# Editing a minibinder against aminoglycoside 6'-N-acetyltransferase I

The target is aminoglycoside 6'-N-acetyltransferase I from Bacilli.

Target sequence: MEKITCTTWNNHYLDEAIQLYLDVFTKDPWNDDITYDDITSYFERLLHMNTFEGYIALSESGALLAVSVGFIRPWYKGIEYHLDSFYMASDYQGKGVGTVFLNAIKKALCQKNIPSIVLDTDMGYPAEYFYRKNGFEQSENGVTLYGSTKNPS

Starting binder: MKLTEEEKKILKELSDKLKSKYYKVEVKDGKVFVKEFGSGRPKFSGVFILETLETLQDFLDSVEFVAEKRKGKEKEELEELVEYLKKLKEEKEQ

Co-folded model of the target and the binder:
Amino acid sequence: MEKITCTTWNNHYLDEAIQLYLDVFTKDPWNDDITYDDITSYFERLLHMNTFEGYIALSESGALLAVSVGFIRPWYKGIEYHLDSFYMASDYQGKGVGTVFLNAIKKALCQKNIPSIVLDTDMGYPAEYFYRKNGFEQSENGVTLYGSTKNPS
Amino acid sequence: MKLTEEEKKILKELSDKLKSKYYKVEVKDGKVFVKEFGSGRPKFSGVFILETLETLQDFLDSVEFVAEKRKGKEKEELEELVEYLKKLKEEKEQ
Repeated sequence: MEKITCTTWNNHYLDEAIQLYLDVFTKDPWNDDITYDDITSYFERLLHMNTFEGYIALSESGALLAVSVGFIRPWYKGIEYHLDSFYMASDYQGKGVGTVFLNAIKKALCQKNIPSIVLDTDMGYPAEYFYRKNGFEQSENGVTLYGSTKNPS
Repeated sequence: MKLTEEEKKILKELSDKLKSKYYKVEVKDGKVFVKEFGSGRPKFSGVFILETLETLQDFLDSVEFVAEKRKGKEKEELEELVEYLKKLKEEKEQ
């Protein structure tokens, strides 16, 4: 049985994480029109956050299998990991990497006394099922609201 | 659990009707990969190999969850996959 290693983010893997992001999201169904530089900028914005938090999963051979990046929210009633991206290699031949990786992330956060993960996902997609089967629930009394900044007066 | 070549073909055809919107079934080196998607903000991508009754049940449960949230033609295509996965599970449980 192939072992996977889950660890805290290390900048050594930055270029590999960017390439994996491109390999995944430039294909169906996303077909994003994005460049290496676009994703570099995304990761650099995250890495500049004082509370950046990230995780990676590696195969036995050291190949990058999965990435989660985000940040720790600083609110005094809820220090939380805000998960901003969660993605894995499309052609990985092991099973259960997503759940194993998520459980490893939960364990690491628990050891840091960060008791919860917060994320957004689109309703009714397989991603929502994945998170729900792994113990996530929709906030009972919360909503997400958008307001434009282009209409000041 | 082993899938016949006909079963692999049917799974691929049923997932192809969904135009890779929710799931994409790919056959590579005799294995059946199921790619599972999240939409565009934030990004999610997952994959597993359909090789045990447990993974088959999980796939069935996932497709049922997604189908419940849809209407019209798209719901019908998801339900066709649901019905096939149920049939497949019964046959493989023997």

However plausible they look, all structures and binding effects here are computed, not measured.

## 1. F33L, I49M and S62K

Binder residues Phe33 and Ile49, on neighboring strands, rest against the target's Gln93, while helical Ser62 meets its Tyr129. What do these three edits do?

Prediction: The mutant is expected to be a weaker binder than the starting design, which remains the current lead. It cannot be placed reliably on the target, so the cause is unclear.

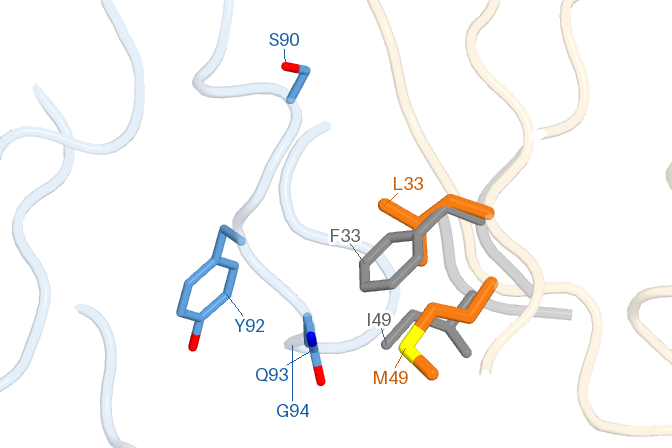
F33L and I49M near target Gln93, with old side chains gray, new ones orange and target residues blue. Throughout, dashed lines are the polar contacts of just the one model drawn; the text follows the consensus of the predictions, so the two can differ.

## 2. F33Y and D58E

The binder's Phe33 touches target Gln93, and its helical Asp58 bonds to target Tyr129 and Lys133. What if one gains a hydroxyl and the other grows longer?

Prediction: Modelled binding is about the same, and neither edit is kept. Tyr33 only grazes the target. Glu58 loses the Tyr129 hydrogen bond but keeps the Lys133 salt bridge, suggesting that either acid can serve.

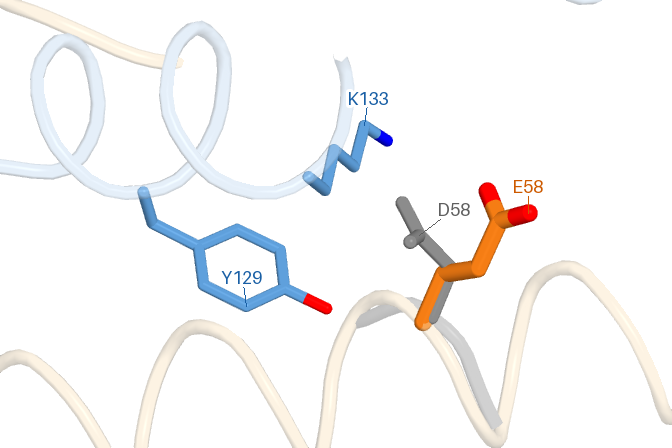
D58E beside target Tyr129 and Lys133.

## 3. V66L, R70F and E77N

The binder's helical Val66 lies against target Tyr125 and Pro126, its Arg70 hydrogen-bonds to the target's Gly124 backbone, and its Glu77 makes no lasting contact. How does replacing all three turn out?

Prediction: The edits are predicted to weaken binding greatly and are dropped. No dependable complex emerges. Phenylalanine cannot supply arginine's side-chain hydrogen bond, but its share of the loss is unknown.

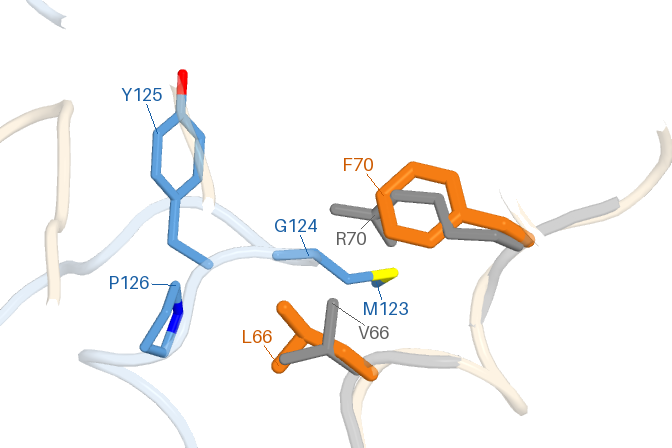
V66L and R70F near target residues Met123 to Pro126.

## 4. K43A

Lys43, in the binder's long loop, touches target Phe25, forms a salt bridge with Asp32 and pairs its backbone with Phe86. What happens on trimming it to alanine?

Prediction: The mutant is expected to be a stronger binder and becomes the current lead. The salt bridge goes, but Ala43 adds contact with target Tyr21 and a backbone bond to Asp84. A small side chain probably lets the loop settle against the target's strand.

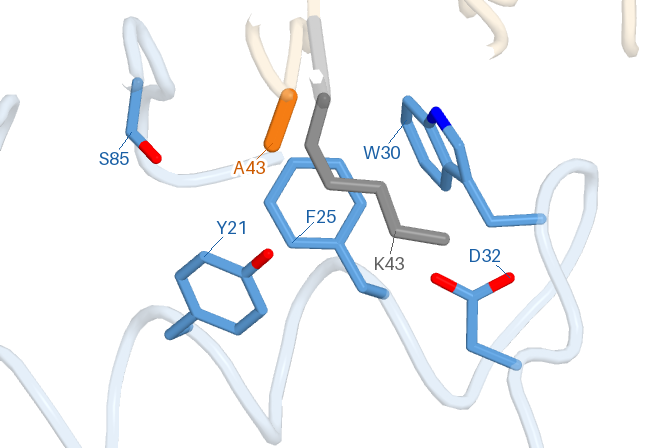
K43A among target Tyr21, Phe25, Trp30, Asp32 and Ser85.

## 5. K21E, I49V and K69Y

On the binder, loop residue Lys21 brushes target Tyr125, Ile49 touches target Gln93, and helical Lys69 meets target Gly124. What follows from this trio?

Prediction: Together they are predicted to strengthen binding, and all are carried forward. Glu21 stays peripheral, Val49 retains its contact, and Tyr69 covers target Met123 as well as Gly124. The broad ring may help, though its effect is not isolated.

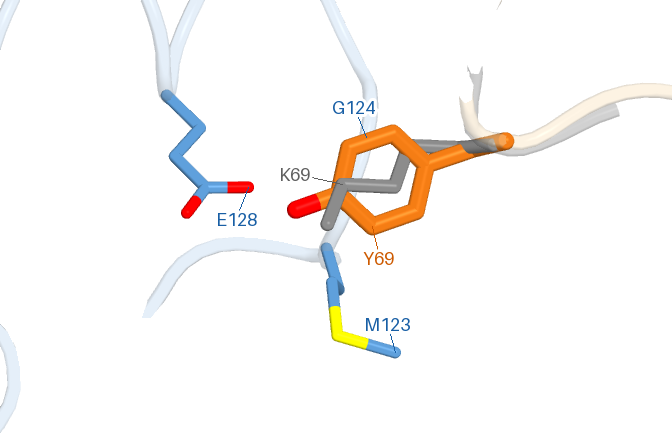
K69Y beside target Met123, Gly124 and Glu128.

## 6. R41Y, G46Y and V66L

The binder's Arg41 pairs backbones with target Thr121, its Gly46 skims target Trp30 and Met88, and its Val66 sits on target Tyr125 and Pro126. How do two tyrosines and a leucine fare?

Prediction: A much weaker binder is expected, so the current lead stands. Tyr41 bonds to target Asp84 instead, Tyr46 reaches Met88, Gly98 and Phe130, and Leu66 adds Gly124. Binder residues Lys24 and Phe33 lose contacts, hinting that the added bulk shifts the fit.

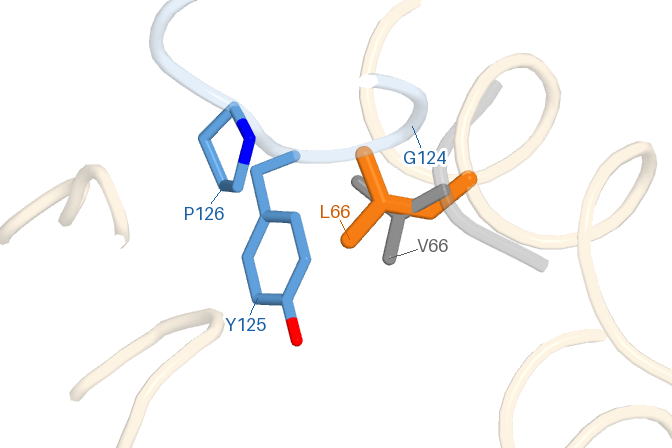
V66L against target Gly124, Tyr125 and Pro126.

## 7. A43V, F65W and Y69T

Binder Ala43 pairs backbones with target Asp84 and Phe86. On the binder's helix, Phe65 lies against target Gly124, Glu128, Tyr129 and Arg132, and Tyr69 covers Met123 and Gly124. What does resizing all three do?

Prediction: The combination is predicted to weaken binding sharply and is set aside. Trp65 keeps the same partners, but Val43 loses the Asp84 bond and Thr69 loses Met123. Either loss could contribute.

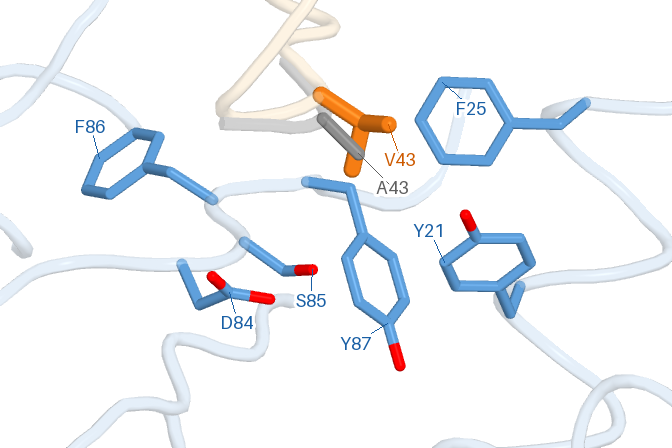
A43V near target Tyr21, Phe25 and Asp84 to Tyr87.

## 8. E21D and P42S

The binder's Glu21 lightly touches target Pro29 and Tyr125, while Pro42 in its long loop rests on target Leu83, Asp84, Leu119 and Asp120. What do aspartate and serine change?

Prediction: This pair is predicted to strengthen binding and enters the current lead. Asp21 settles on Pro29, and Ser42 hydrogen-bonds to the Leu83 and Asp120 backbones. Serine has a hydroxyl and a backbone NH that proline lacks, a plausible advantage, though Asp21 may also help.

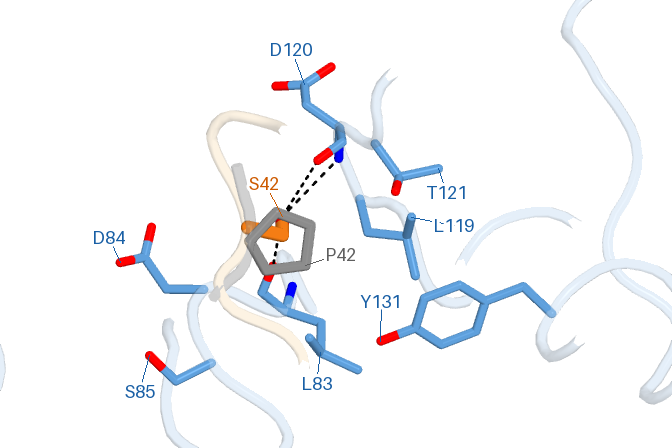
P42S near target Leu83 to Ser85 and Leu119 to Thr121.

## 9. S45T

The binder's loop residue Ser45 nestles against target Phe25, Trp30 and Tyr87 and bonds to the Phe86 and Met88 backbones. What does an extra methyl do?

Prediction: The mutant is expected to be a weaker binder, and serine stays. Thr45 retains both bonds but trades Tyr87 for target Val24, and several distant contacts vanish. Branching may nudge the loop out of place.

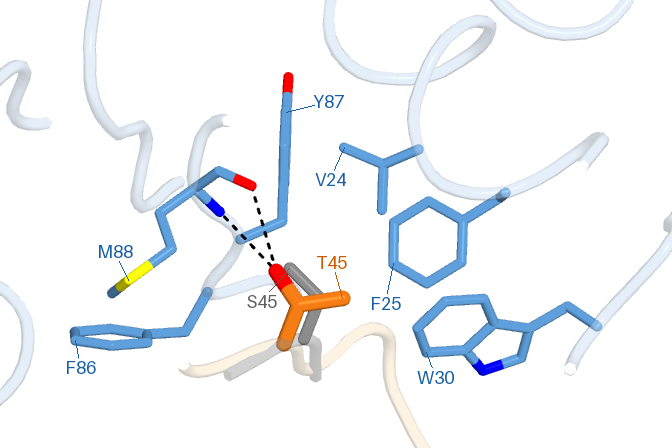
S45T among target Val24, Phe25, Trp30 and Phe86 to Met88.

## 10. T55E

Thr55, on a binder helix, has no persistent target contact. What comes of making it acidic?

Prediction: Binding is predicted to strengthen, making this the current lead. Glu55 only just reaches target Lys95. Charge attraction may help, but so faint a contact explains little.

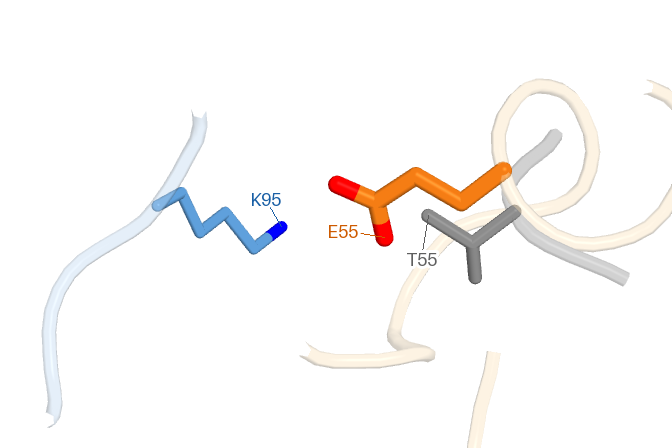
T55E near target Lys95.

## 11. S20R

Binder loop residue Ser20 has no steady partner in the current lead. How does a long, positive side chain fare here?

Prediction: The mutant is expected to be a far weaker binder and is discarded. Its placement is too uncertain for contacts to explain why.

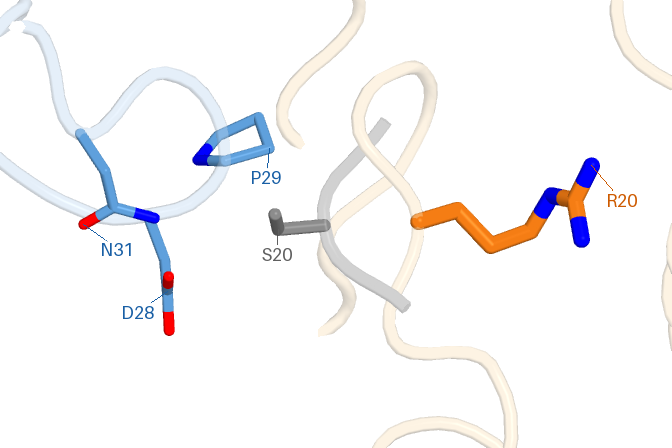
S20R overlaid on the earlier design's pose, near target Asp28, Pro29 and Asn31.

## 12. S39V

Ser39, in the binder's long loop, hydrogen-bonds to target Thr121 and Asp122 and touches Tyr125. What if it becomes nonpolar?

Prediction: S39V is predicted to weaken binding substantially, so Ser39 remains. Val39 touches target Pro29 and Tyr125 but makes none of those bonds, and binder Arg41 loses its backbone pairing. The hydroxyl probably helps anchor this stretch.

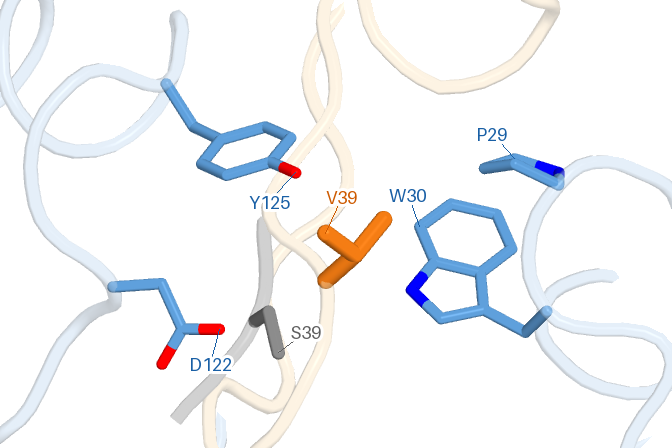
S39V among target Pro29, Trp30, Asp122 and Tyr125.

## 13. V66L

The binder's Val66 still rests on target Tyr125 and Pro126. What does leucine do on its own?

Prediction: Expect a much weaker binder, leaving the current lead unchanged. Leu66 keeps both partners and adds target Gly124, so the contacts offer no clear explanation. Its length may hold the helix off the surface, which could also have affected mutants 3 and 6.

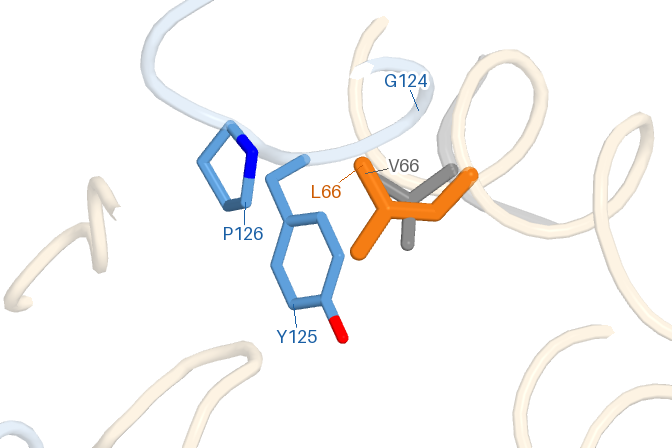
V66L beside target Gly124, Tyr125 and Pro126.

## 14. R41P

Binder Arg41 now holds target Asp120 through a salt bridge and a backbone bond. What happens with proline in this loop?

Prediction: The edit is predicted to weaken binding and is not kept. Pro41 touches target Asp120 and Thr121 but forms neither bond, probably because it lacks both charge and a backbone NH.

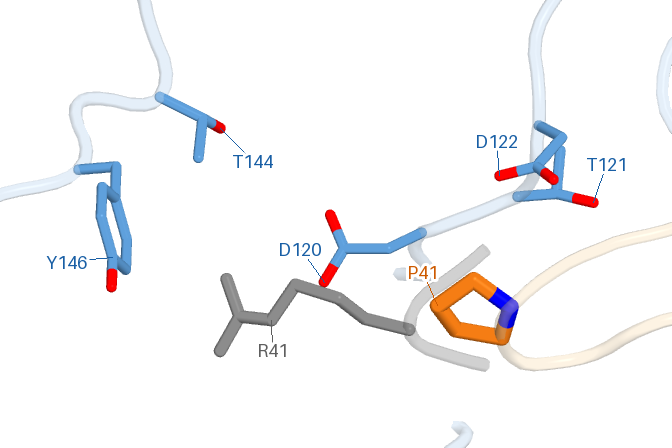
R41P near target Asp120 to Asp122, Thr144 and Tyr146.

## 15. K28S and F44V

The binder's Lys28, on a strand, grazes target Asp91. Its loop residue Phe44 sits among target Phe86, Ala127, Phe130 and Tyr131, with a backbone bond to Trp30. What does shrinking both do?

Prediction: A far weaker binder is expected, and both edits are dropped. Ser28 makes no lasting contact, and Val44 keeps only Ala127 and Tyr131. An underfilled aromatic pocket is the likelier cause, though it is not tested alone.

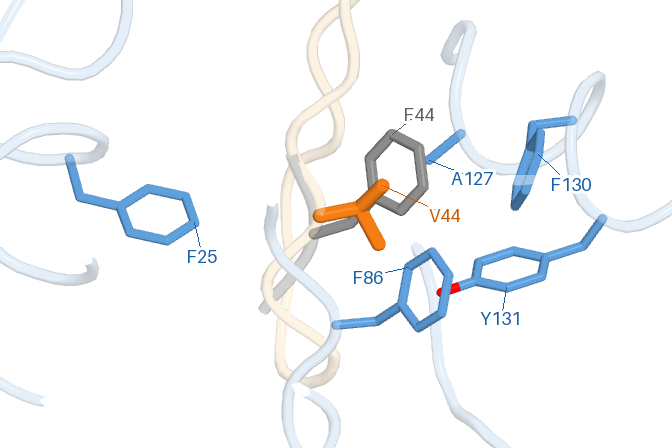
F44V among target Phe25, Phe86, Ala127, Phe130 and Tyr131.

## 16. F44W, V66E and Y69Q

Binder Phe44 occupies that pocket, while Val66 and Tyr69 cover target Met123 to Pro126. How do a larger ring and two polar side chains perform?

Prediction: These edits are predicted to weaken binding severely and are not adopted. No trustworthy arrangement emerges. Crowding in the pocket and lost nonpolar packing are both possible causes.

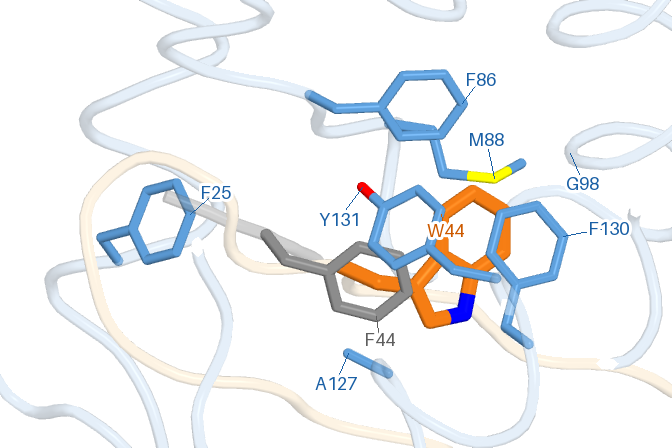
F44W among target Phe25, Phe86, Met88, Ala127, Phe130 and Tyr131.

## What does this target want from a binder?

The best design is mutant 10, carrying K21D, P42S, K43A, I49V, T55E and K69Y. It has a confidently modelled interface and is expected to be a much stronger binder than the starting design.

Final sequence: MKLTEEEKKILKELSDKLKSDYYKVEVKDGKVFVKEFGSGRSAFSGVFVLETLEELQDFLDSVEFVAEYRKGKEKEELEELVEYLKKLKEEKEQ

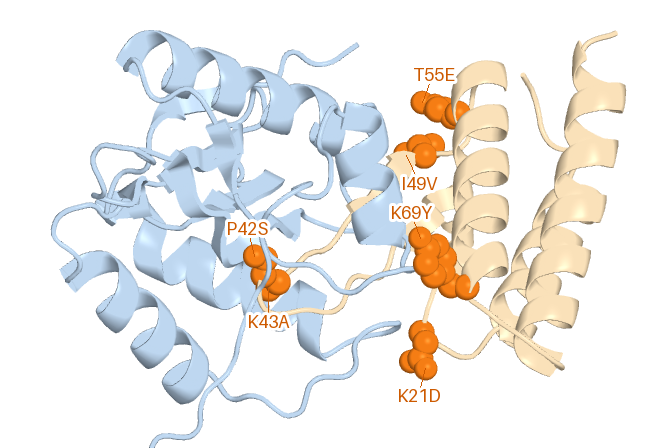
The final complex, with the target pale blue, the binder pale orange and side chains that differ from the start as orange spheres.

The predictions favor a binder loop, positions 39 to 45, that hydrogen-bonds along target Leu83 to Met88 and Asp120 to Asp122. They prefer small side chains at 39, 43 and 45 (serine, alanine and serine) and arginine at 41. Serine at 42 and phenylalanine in the aromatic pocket at 44 also look suitable, though both are judged only alongside other edits.

On the binder's helix, they favor compact valine at 66 against target Tyr125 and Pro126, acids at 55 and 58 near target Lys95 and Lys133, and, tentatively, tyrosine at 69. They argue against branched side chains at 39 and 45, proline at 41, leucine at 66 and arginine at 20.